The starting design was an 82-residue minibinder lying against ribosome maturation factor RimM from Acidobacteriota, which it touched mainly through its first helix, first strand and C-terminal tail.

Target sequence: MHPHHSGRGRDEAEKAPHAGNPGVVPGDSFVGVTLARILRPRGRRGEVAAEILTDFPQRLTTLREAYLWDGTNPPRRVSVRACWLHQQQAIFHFEGSESIDDAARLRGLQVQIPLAERIPLPPGRYYVTDLTGCEVWEHGASQPGPSTSTSTRKSVSGTPLLVIDTPQGELLVPLAEEICPRIDIAERRIEVALPEGLRELNRER

Starting design: MRRRFRTLEEVAELLEELAILLSRYFGREGQREMYVSVLREMGGRHYLVEALAVRHPDGSLTARSRIREVPYNPERPVEPPR

Here is the predicted structure of the unmutated complex.
């Protein structure tokens, strides 16, 4: 391509960051999921290094489109020219980011995709956002219990906990097959079979 | 949602007790450790509260816990234990 500076559309180049392509803005109902957070410029051609925030880092290398979000304003759609993995980080080169200064303007932004474009999960695996807000029922009950809010941490040996709001307070329930025999995301319903003593453990102390 | 607020230390103590209870409930021959964790947000910062219960050869159970600040990560997949 022409490396000449005359390629800088002076008026257009003076606008908001080039990585924030002014193309199609997501509609009123855009719900995004963050896959990475931009940490710093990398190299001299507008690339950035990003912290990986997905358990599916390889999917980043095939992204062609993403949404950059600053945490407050509506996300902006951008084209992804390239992405590759390096030492537990993702290196992104977004269209319109051509210099160290361009890359510096991207620092701190979250790289998002639409929620619907998440990797489909096999049976028995769940996204936190899908579990949040589900009604929790005792196995065999005809009435729903309190809503569910989850906090999870992945580890090679860890058991995640559901945080369930009940009239008696917060109830921490392991996300384990023997304790949660049915999880139905489509119906927004989780059935639990609580071990003896678990409710008493969660009494206010 | 009107939750009663537990401190991080109160959550850690609860998780120790929970890990021990789960060890008794799910304890099997050969299973020595039970680990649980929960993410808490406090003051705009995020903490992972973890507990590990260990079954000793004499059959007794002990637990320990820790609290670590972790990066903000609003949405990650979870997998139940296999």
């Amino acid at each position: 391509m022409h490396p000449h500076h005359s390629g800088r559309g002076r008026d257009e180049a003076e606008k908001a960051p080039h990585a924030g392509n002014p193309g199609v803005v997501p509609g009123d109902s855009f719900v995004g999921v963050t896959l990475a957070r931009i940490l710093r410029p990398r190299g001299r051609r507008g690339e950035v290094a990003a912290e990986i925030l997905t358990d599916f880092p390889q999917r980043l290398t095939t992204l062609r489109e993403a949404y950059l979000w600053d945490g407050t304003n509506p996300p902006r759609r951008v084209s992804v020219r390239a992405c590759w993995l390096h030492q537990q980080q993702a290196i992104f080169h977004f269209e319109g980011s051509e210099s160290i200064d361009d890359a510096a303007r991207l620092r701190g932004l979250q790289v998002q995709i639409p929620l619907a474009e998440r990797i489909p999960l096999p049976p028995g695996r769940y996204y936190v956002t899908d579990l949040t807000g589900c009604e929790v029922w005792e196995h065999g009950a005809s009435q729903p219990g309190p809503s569910t809010s989850t906090s999870t941490r992945k580890s090679v040996s860890g058991t995640p906990l559901l945080v369930i709001d009940t009239p008696q307070g917060e109830l921490l329930v392991p996300l384990a097959e023997e304790i949660c025999p049915r999880i139905d995301i489509a119906e927004r319903r989780i059935e639990v079979a609580l071990p003896e003593g678990l409710r008493e453990l969660n009494r206010e102390r | 949602m009107r939750r009663r607020f537990r401190t991080l230390e109160e959550v850690a103590e609860l998780l120790e007790e929970l890990a021990i209870l789960l060890s008794r409930y799910f304890g099997r021959e050969g299973q020595r450790e039970m680990y649980v964790s929960v993410l808490r947000e406090m003051g705009g910062r995020h903490y992972l509260v973890e507990a590990l219960a260990v079954r000793h050869p004499d059959g007794s159970l002990t637990a320990r816990s820790r609290i670590r600040e972790v990066p903000y990560n609003p949405e990650r997949p979870v997998e139940p234990p296999r």

The binder's helix rested L14, L18, L21 and L22 on a hydrophobic patch that included target L161, L172, P174, L198 and L201. Its strand ran beside target T159, while binder R6 and R40 formed salt bridges with target E170. The tail, from R76 to P81, stretched from target D55 past Y126 to A176. All structures and binding changes here were predicted by computer, and none was measured.

## Trial 1: L15R+L21F

The short version for L15R+L21F: likely far worse binding. Binder L15 had grazed target L161 and L172, and L21 had rested on target G197 and L201. The variant had no reliable pose, so its contacts could not be read. A long, charged arginine may have fitted poorly beside those leucines, but neither replacement was isolated. Both were dropped.

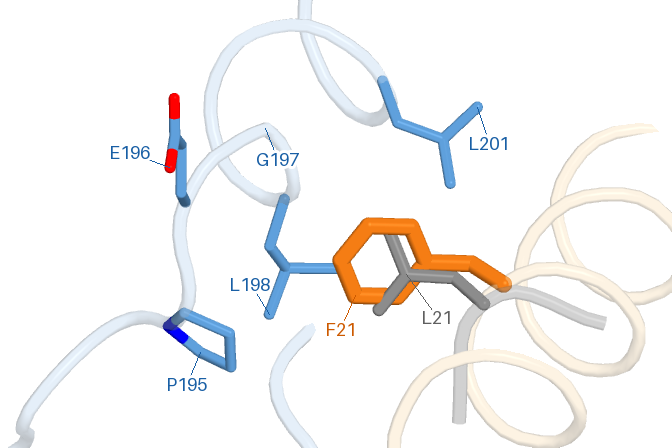
L21F near target P195, G197, L198 and L201, with the old side chain gray, the new one orange and target residues blue. These views use one predicted model apiece and draw its polar contacts as dashes; the discussion ignores those that don't recur across predictions.

## Trial 2: L22M

Once L22M was introduced, the predicted interaction persisted about unaltered. Leucine and methionine both reached from the helix to target P174, suggesting that either hydrophobic side chain could do that job. L22 stayed.

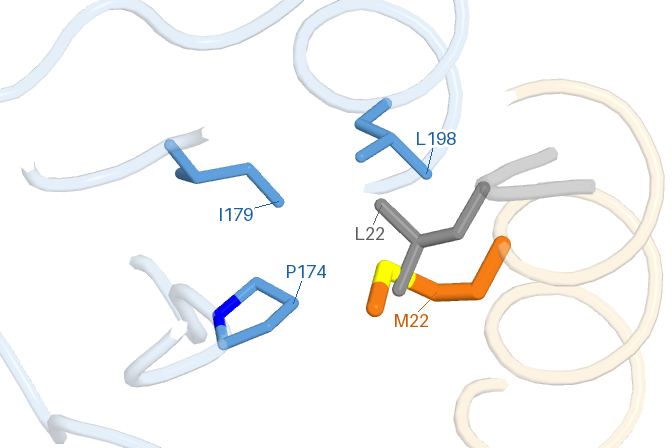
L22M with target P174, I179 and L198.

## Trial 3: S37L+L39Q

S37L+L39Q left modelled binding essentially unchanged. On the binder's strand, S37 had only brushed the target, whereas L37 packed against target G158, T159 and P160 and made backbone hydrogen bonds with T159 and L161. Position 39 had no lasting contact either way. The added contacts brought no evident benefit, and the pair was not kept.

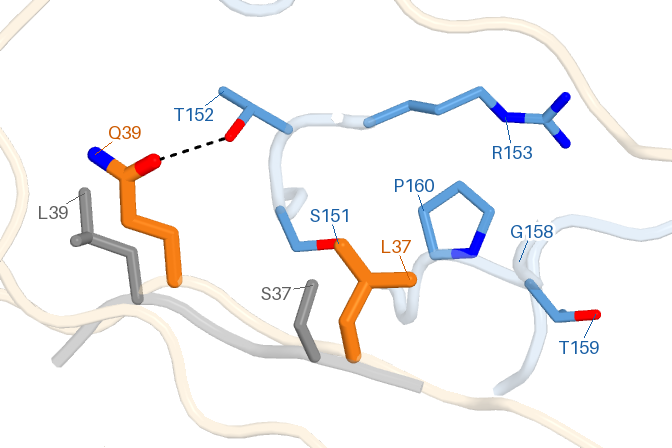
S37L+L39Q with target S151 to R153 and G158 to P160.

## Trial 4: S37V

Checked in silico, S37V looked like a wash. Valine, which generally suits strands, touched target G158 and made the same backbone bonds that leucine had. Such bonds need no particular side chain, which may explain the tolerance here. S37 stayed.

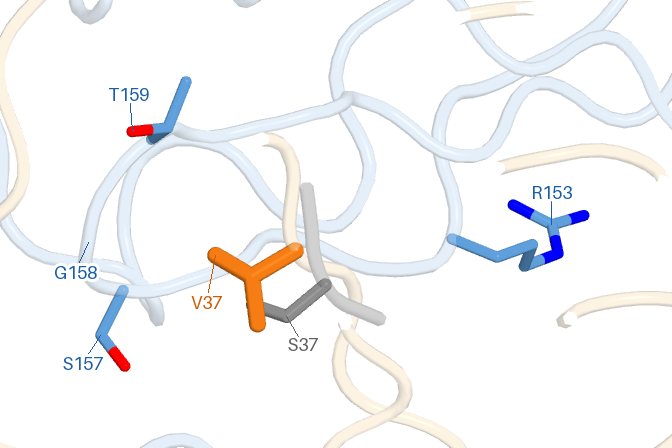
S37V beside target R153, S157, G158 and T159.

## Trial 5: R4L+L15Y

What R4L+L15Y produced was much weaker predicted binding. Binder R4, in the N-terminal loop, had lacked a steady partner, and L15 had sat at the edge of target L161 and L172. The variant could not be placed with confidence. As in trial 1, a larger residue at 15 may have crowded the interface, though R4L could have contributed. Neither was kept.

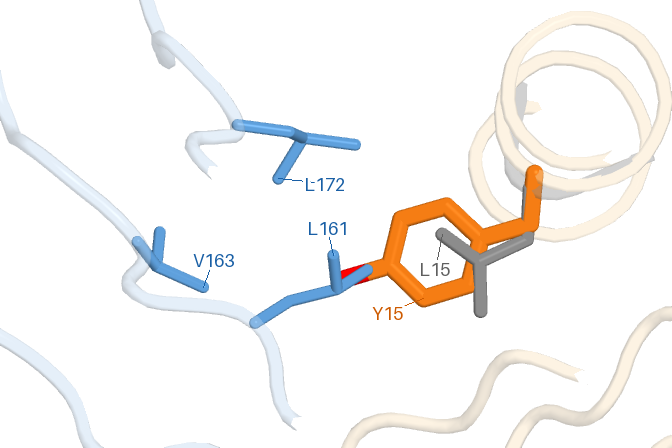
L15Y near target L161, V163 and L172.

## Trial 6: L39K

L39K left the binder's computed hold about as it was. Neither leucine nor lysine made steady contact from this strand position, so the added charge apparently had little to act on. L39 stayed.

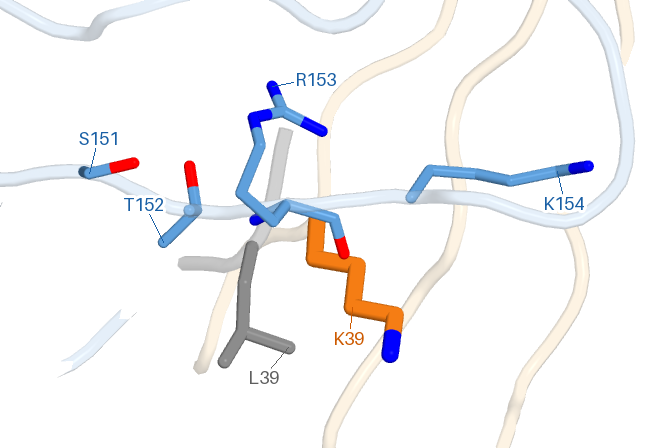
L39K with target S151 to K154.

## Trial 7: L39I

The short version for L39I: likely no change. Isoleucine just grazed target R153, where leucine had made no lasting contact, and that was presumably too little to matter. The starting sequence remained the working design.

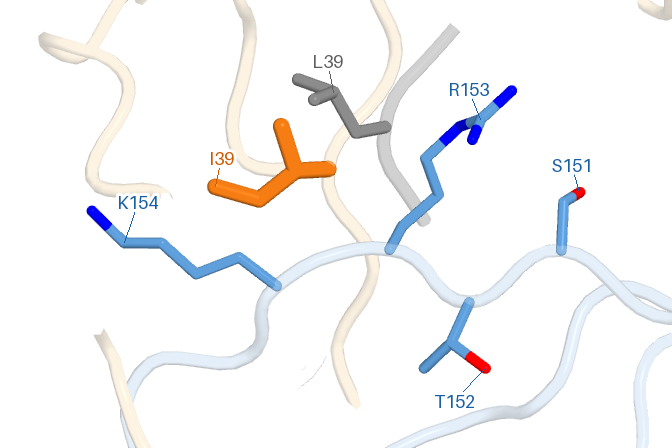
L39I with target S151 to K154.

## Trial 8: P77V

Once P77V was introduced, the modelled interaction strengthened. In the tail, proline had packed against target D55 and F56. Valine kept F56, reached target L121 and Y127, and hydrogen-bonded to D55 through its backbone. Unlike proline, valine has a backbone NH to donate, so that bond and the wider hydrophobic contact plausibly outweighed the loss of binder R76's salt bridge to target D55. P77V entered the working design.

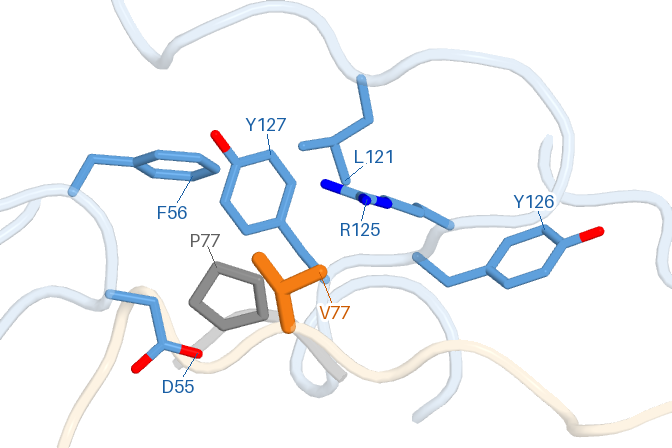
P77V among target D55, F56, L121 and Y127.

## Trial 9: L48R

L48R left predicted binding roughly where the working design had it. Neither residue held on to the target from this spot on the second strand. A salt bridge appeared elsewhere, between binder R28 and target E178, without apparent benefit. L48 stayed.

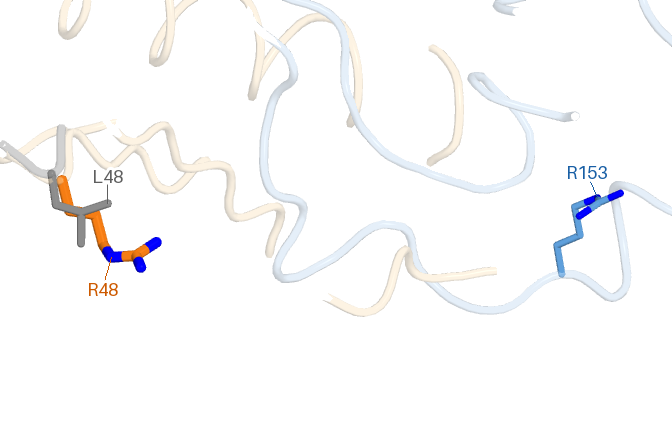
L48R and target R153.

## Trial 10: E79R

Checked computationally, E79R looked like a wash. In the tail, glutamate had formed a salt bridge with target R125, and arginine put a like charge there instead. Both packed against R125, but the contacts did not explain why reversing the charge cost so little. E79 stayed.

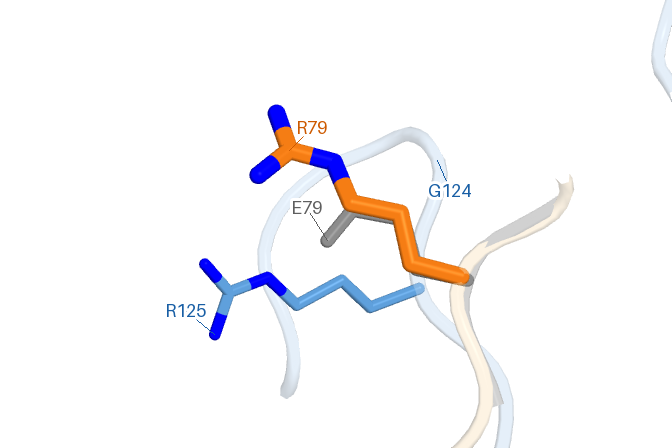
E79R beside target G124 and R125.

## Trial 11: R76F

What R76F produced was essentially unaltered binding in the model. Both residues packed against target V128 and shared a backbone hydrogen bond with it, and phenylalanine also touched target R153. The backbone may have mattered more than the side chain at this tail position. R76 stayed.

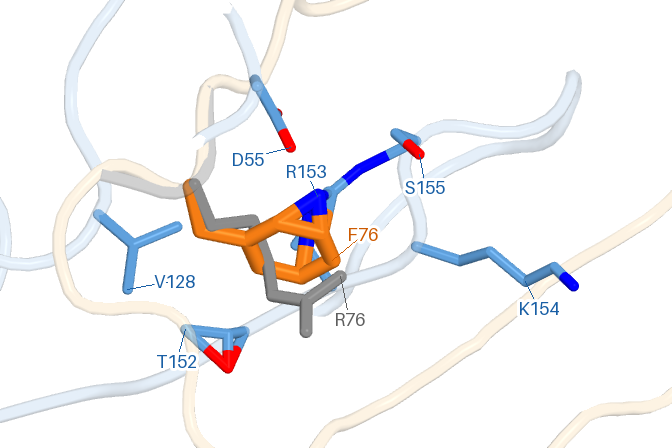
R76F with target D55, V128, T152 and R153.

## Trial 12: R2Y

R2Y left the predicted hold tighter than the working design's. Arginine had made no steady contact, while tyrosine settled among target T166, Q168, G169, L171, R199, N202 and R203. It hydrogen-bonded to R199 and paired its backbone with Q168. A ring with a polar tip probably suited this mixed polar and hydrophobic site.

The neighbouring binder residues engaged too, with M1 bonding to the backbone of target E204, and R3 to those of target E170 and L201. Binder R6 gave up its bonds to target E170 and N202. The N-terminus seemed to have gained an anchor, and R2Y was carried forward.

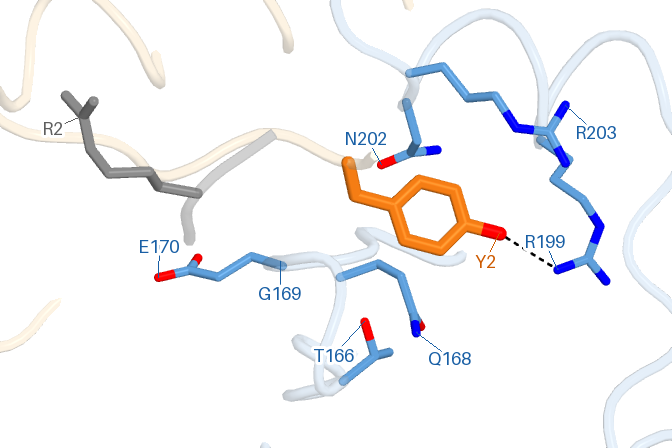
R2Y, with the old binder laid onto the new pose, among target T166, Q168, R199, N202 and R203.

## Trial 13: L21F+Y35A

The short version for L21F+Y35A: likely better binding. Binder L21 had touched target L198 and L201, and phenylalanine extended that contact to P195 and G197. On the strand, A35 lost tyrosine's packing against target G158 but kept the backbone bond to T159. Broader coverage of the hydrophobic patch or a less bulky strand could have helped, and the two could not be separated. Both joined the working design, which also made L15R the likelier culprit in trial 1.

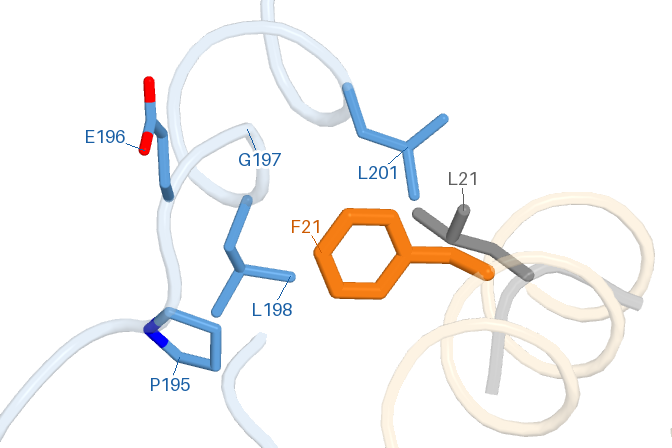
L21F with target P195, G197, L198 and L201.

## Trial 14: R68D+V77N

Once R68D+V77N was introduced, the computed interaction weakened. Position 68, on the third strand, had no steady contact before or after. N77 hydrogen-bonded to target D55 and R125 and still touched L121 and Y127, but lost valine's contact with F56. A polar amide was probably a poor fit for that hydrophobic site, although an indirect effect of R68D remained possible. Both were dropped.

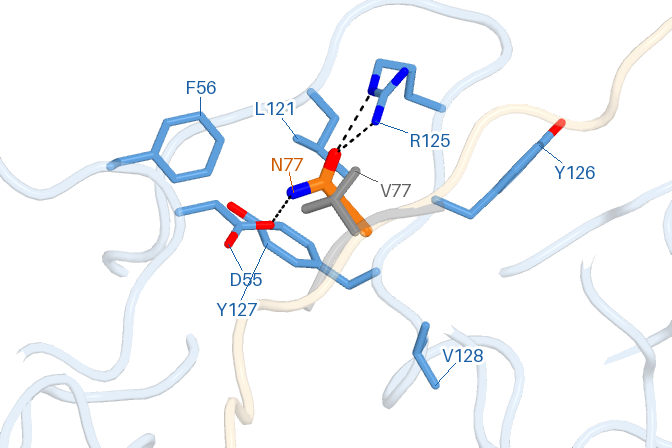
V77N among target D55, F56, L121, R125 and Y127.

## Trial 15: L22M

L22M, now in the updated working design, left expected binding about unchanged. Methionine again took over leucine's contact with target P174. Binder E17 lost its salt bridge to target R205 at no evident cost. L22 stayed.

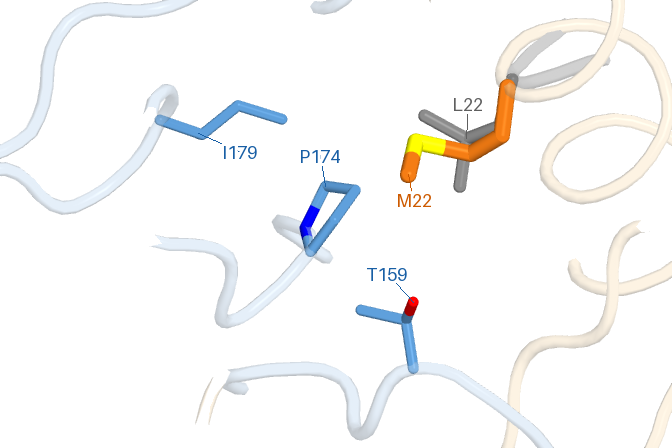
L22M with target T159, P174 and I179.

## Trial 16: L15A

Checked in silico, L15A looked like an even trade. Leucine had packed against target L161, which alanine scarcely reached. Together with trials 1 and 5, this suggested that position 15 contributed little grip but had limited room for anything larger. L15 stayed.

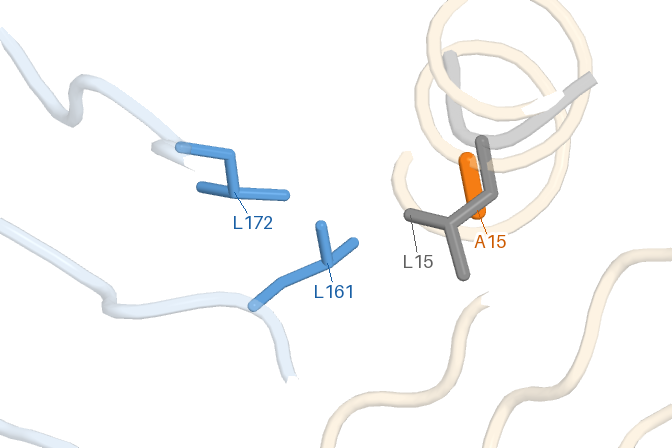
L15A near target L161 and L172.

## Trial 17: F21N+R76D

What F21N+R76D produced was roughly unaltered predicted binding. N21 kept only target L201 among the ring's partners. D76 retained its packing and backbone bond with target V128, despite sitting near the like charge of target D55. Elsewhere, binder F26 picked up target P195, and binder Y2 regained a hydrogen bond to target R199 that had lapsed in trial 13. These may have compensated, but the result cautioned against calling F21 essential. The pair was not kept.

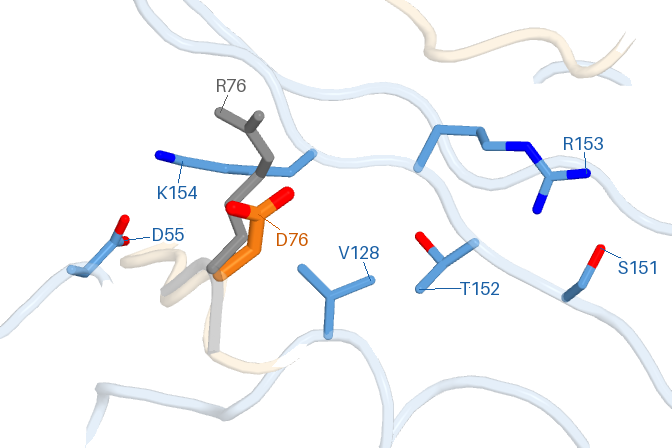
R76D with target D55, V128, T152 and R153.

## Trial 18: F21Y+R40N

F21Y+R40N left the modelled hold looser than the working design's. Y21 lost target P195, kept G197, L198 and L201, and hydrogen-bonded to the backbone of E196. On the strand, the short, neutral N40 lost arginine's salt bridge to target E170 and found no other partner. Since position 21 had seemed tolerant, the missing bridge was the likelier cause, though it was not tested alone. Both were dropped.

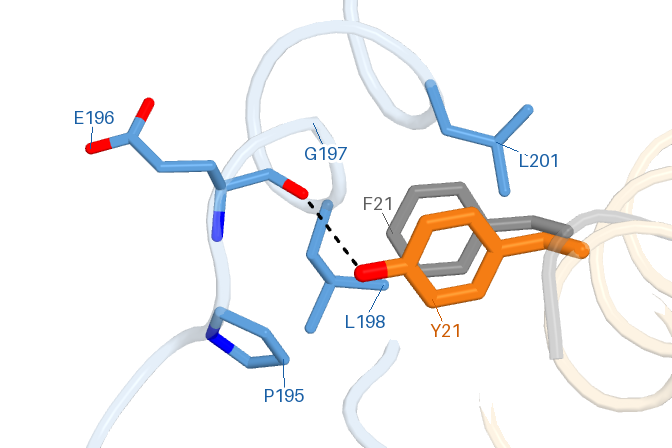
F21Y with target P195 to L198 and L201.

## The resulting design and what the target favored

The best design carried R2Y+L21F+Y35A+P77V. It was predicted to bind far better than the start, with a confidently modelled interface.

Final design: MYRRFRTLEEVAELLEELAIFLSRYFGREGQREMAVSVLREMGGRHYLVEALAVRHPDGSLTARSRIREVPYNPERVVEPPR

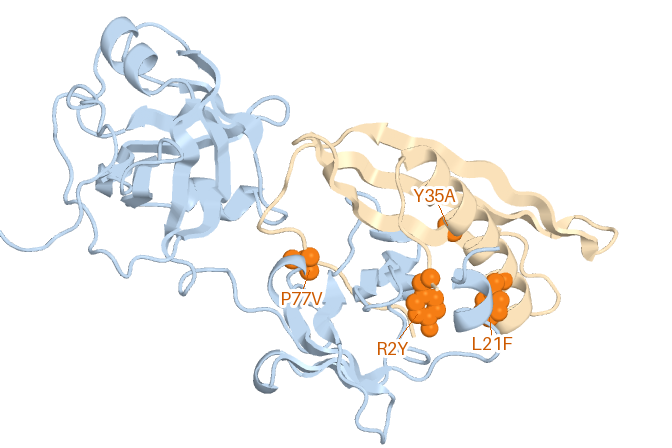
The whole final complex, with the target pale blue, the binder pale orange and side chains that differ from the start as orange spheres.

The predictions favored a binder anchored at both ends, with tyrosine at position 2 between the target's Q168 loop and R199, and a compact hydrophobic residue with a free backbone NH, valine, at 77 against target F56, L121 and Y127. Between them, hydrophobic helix residues at 14, 18, 21 and 22 covered the target's leucine-rich patch and P174. Phenylalanine at 21 was favored together with alanine at 35. Binder positions 35, 37, 76 and 78 supplied backbone hydrogen bonds, and arginine at 40 looked worth keeping opposite target E170.

Binder positions 37, 39, 48, 76 and 79 accepted the replacements tried with little predicted change. The choices to avoid, each inferred from paired replacements, were a large or charged residue at 15, a polar one at 77, and loss of the positive charge at 40.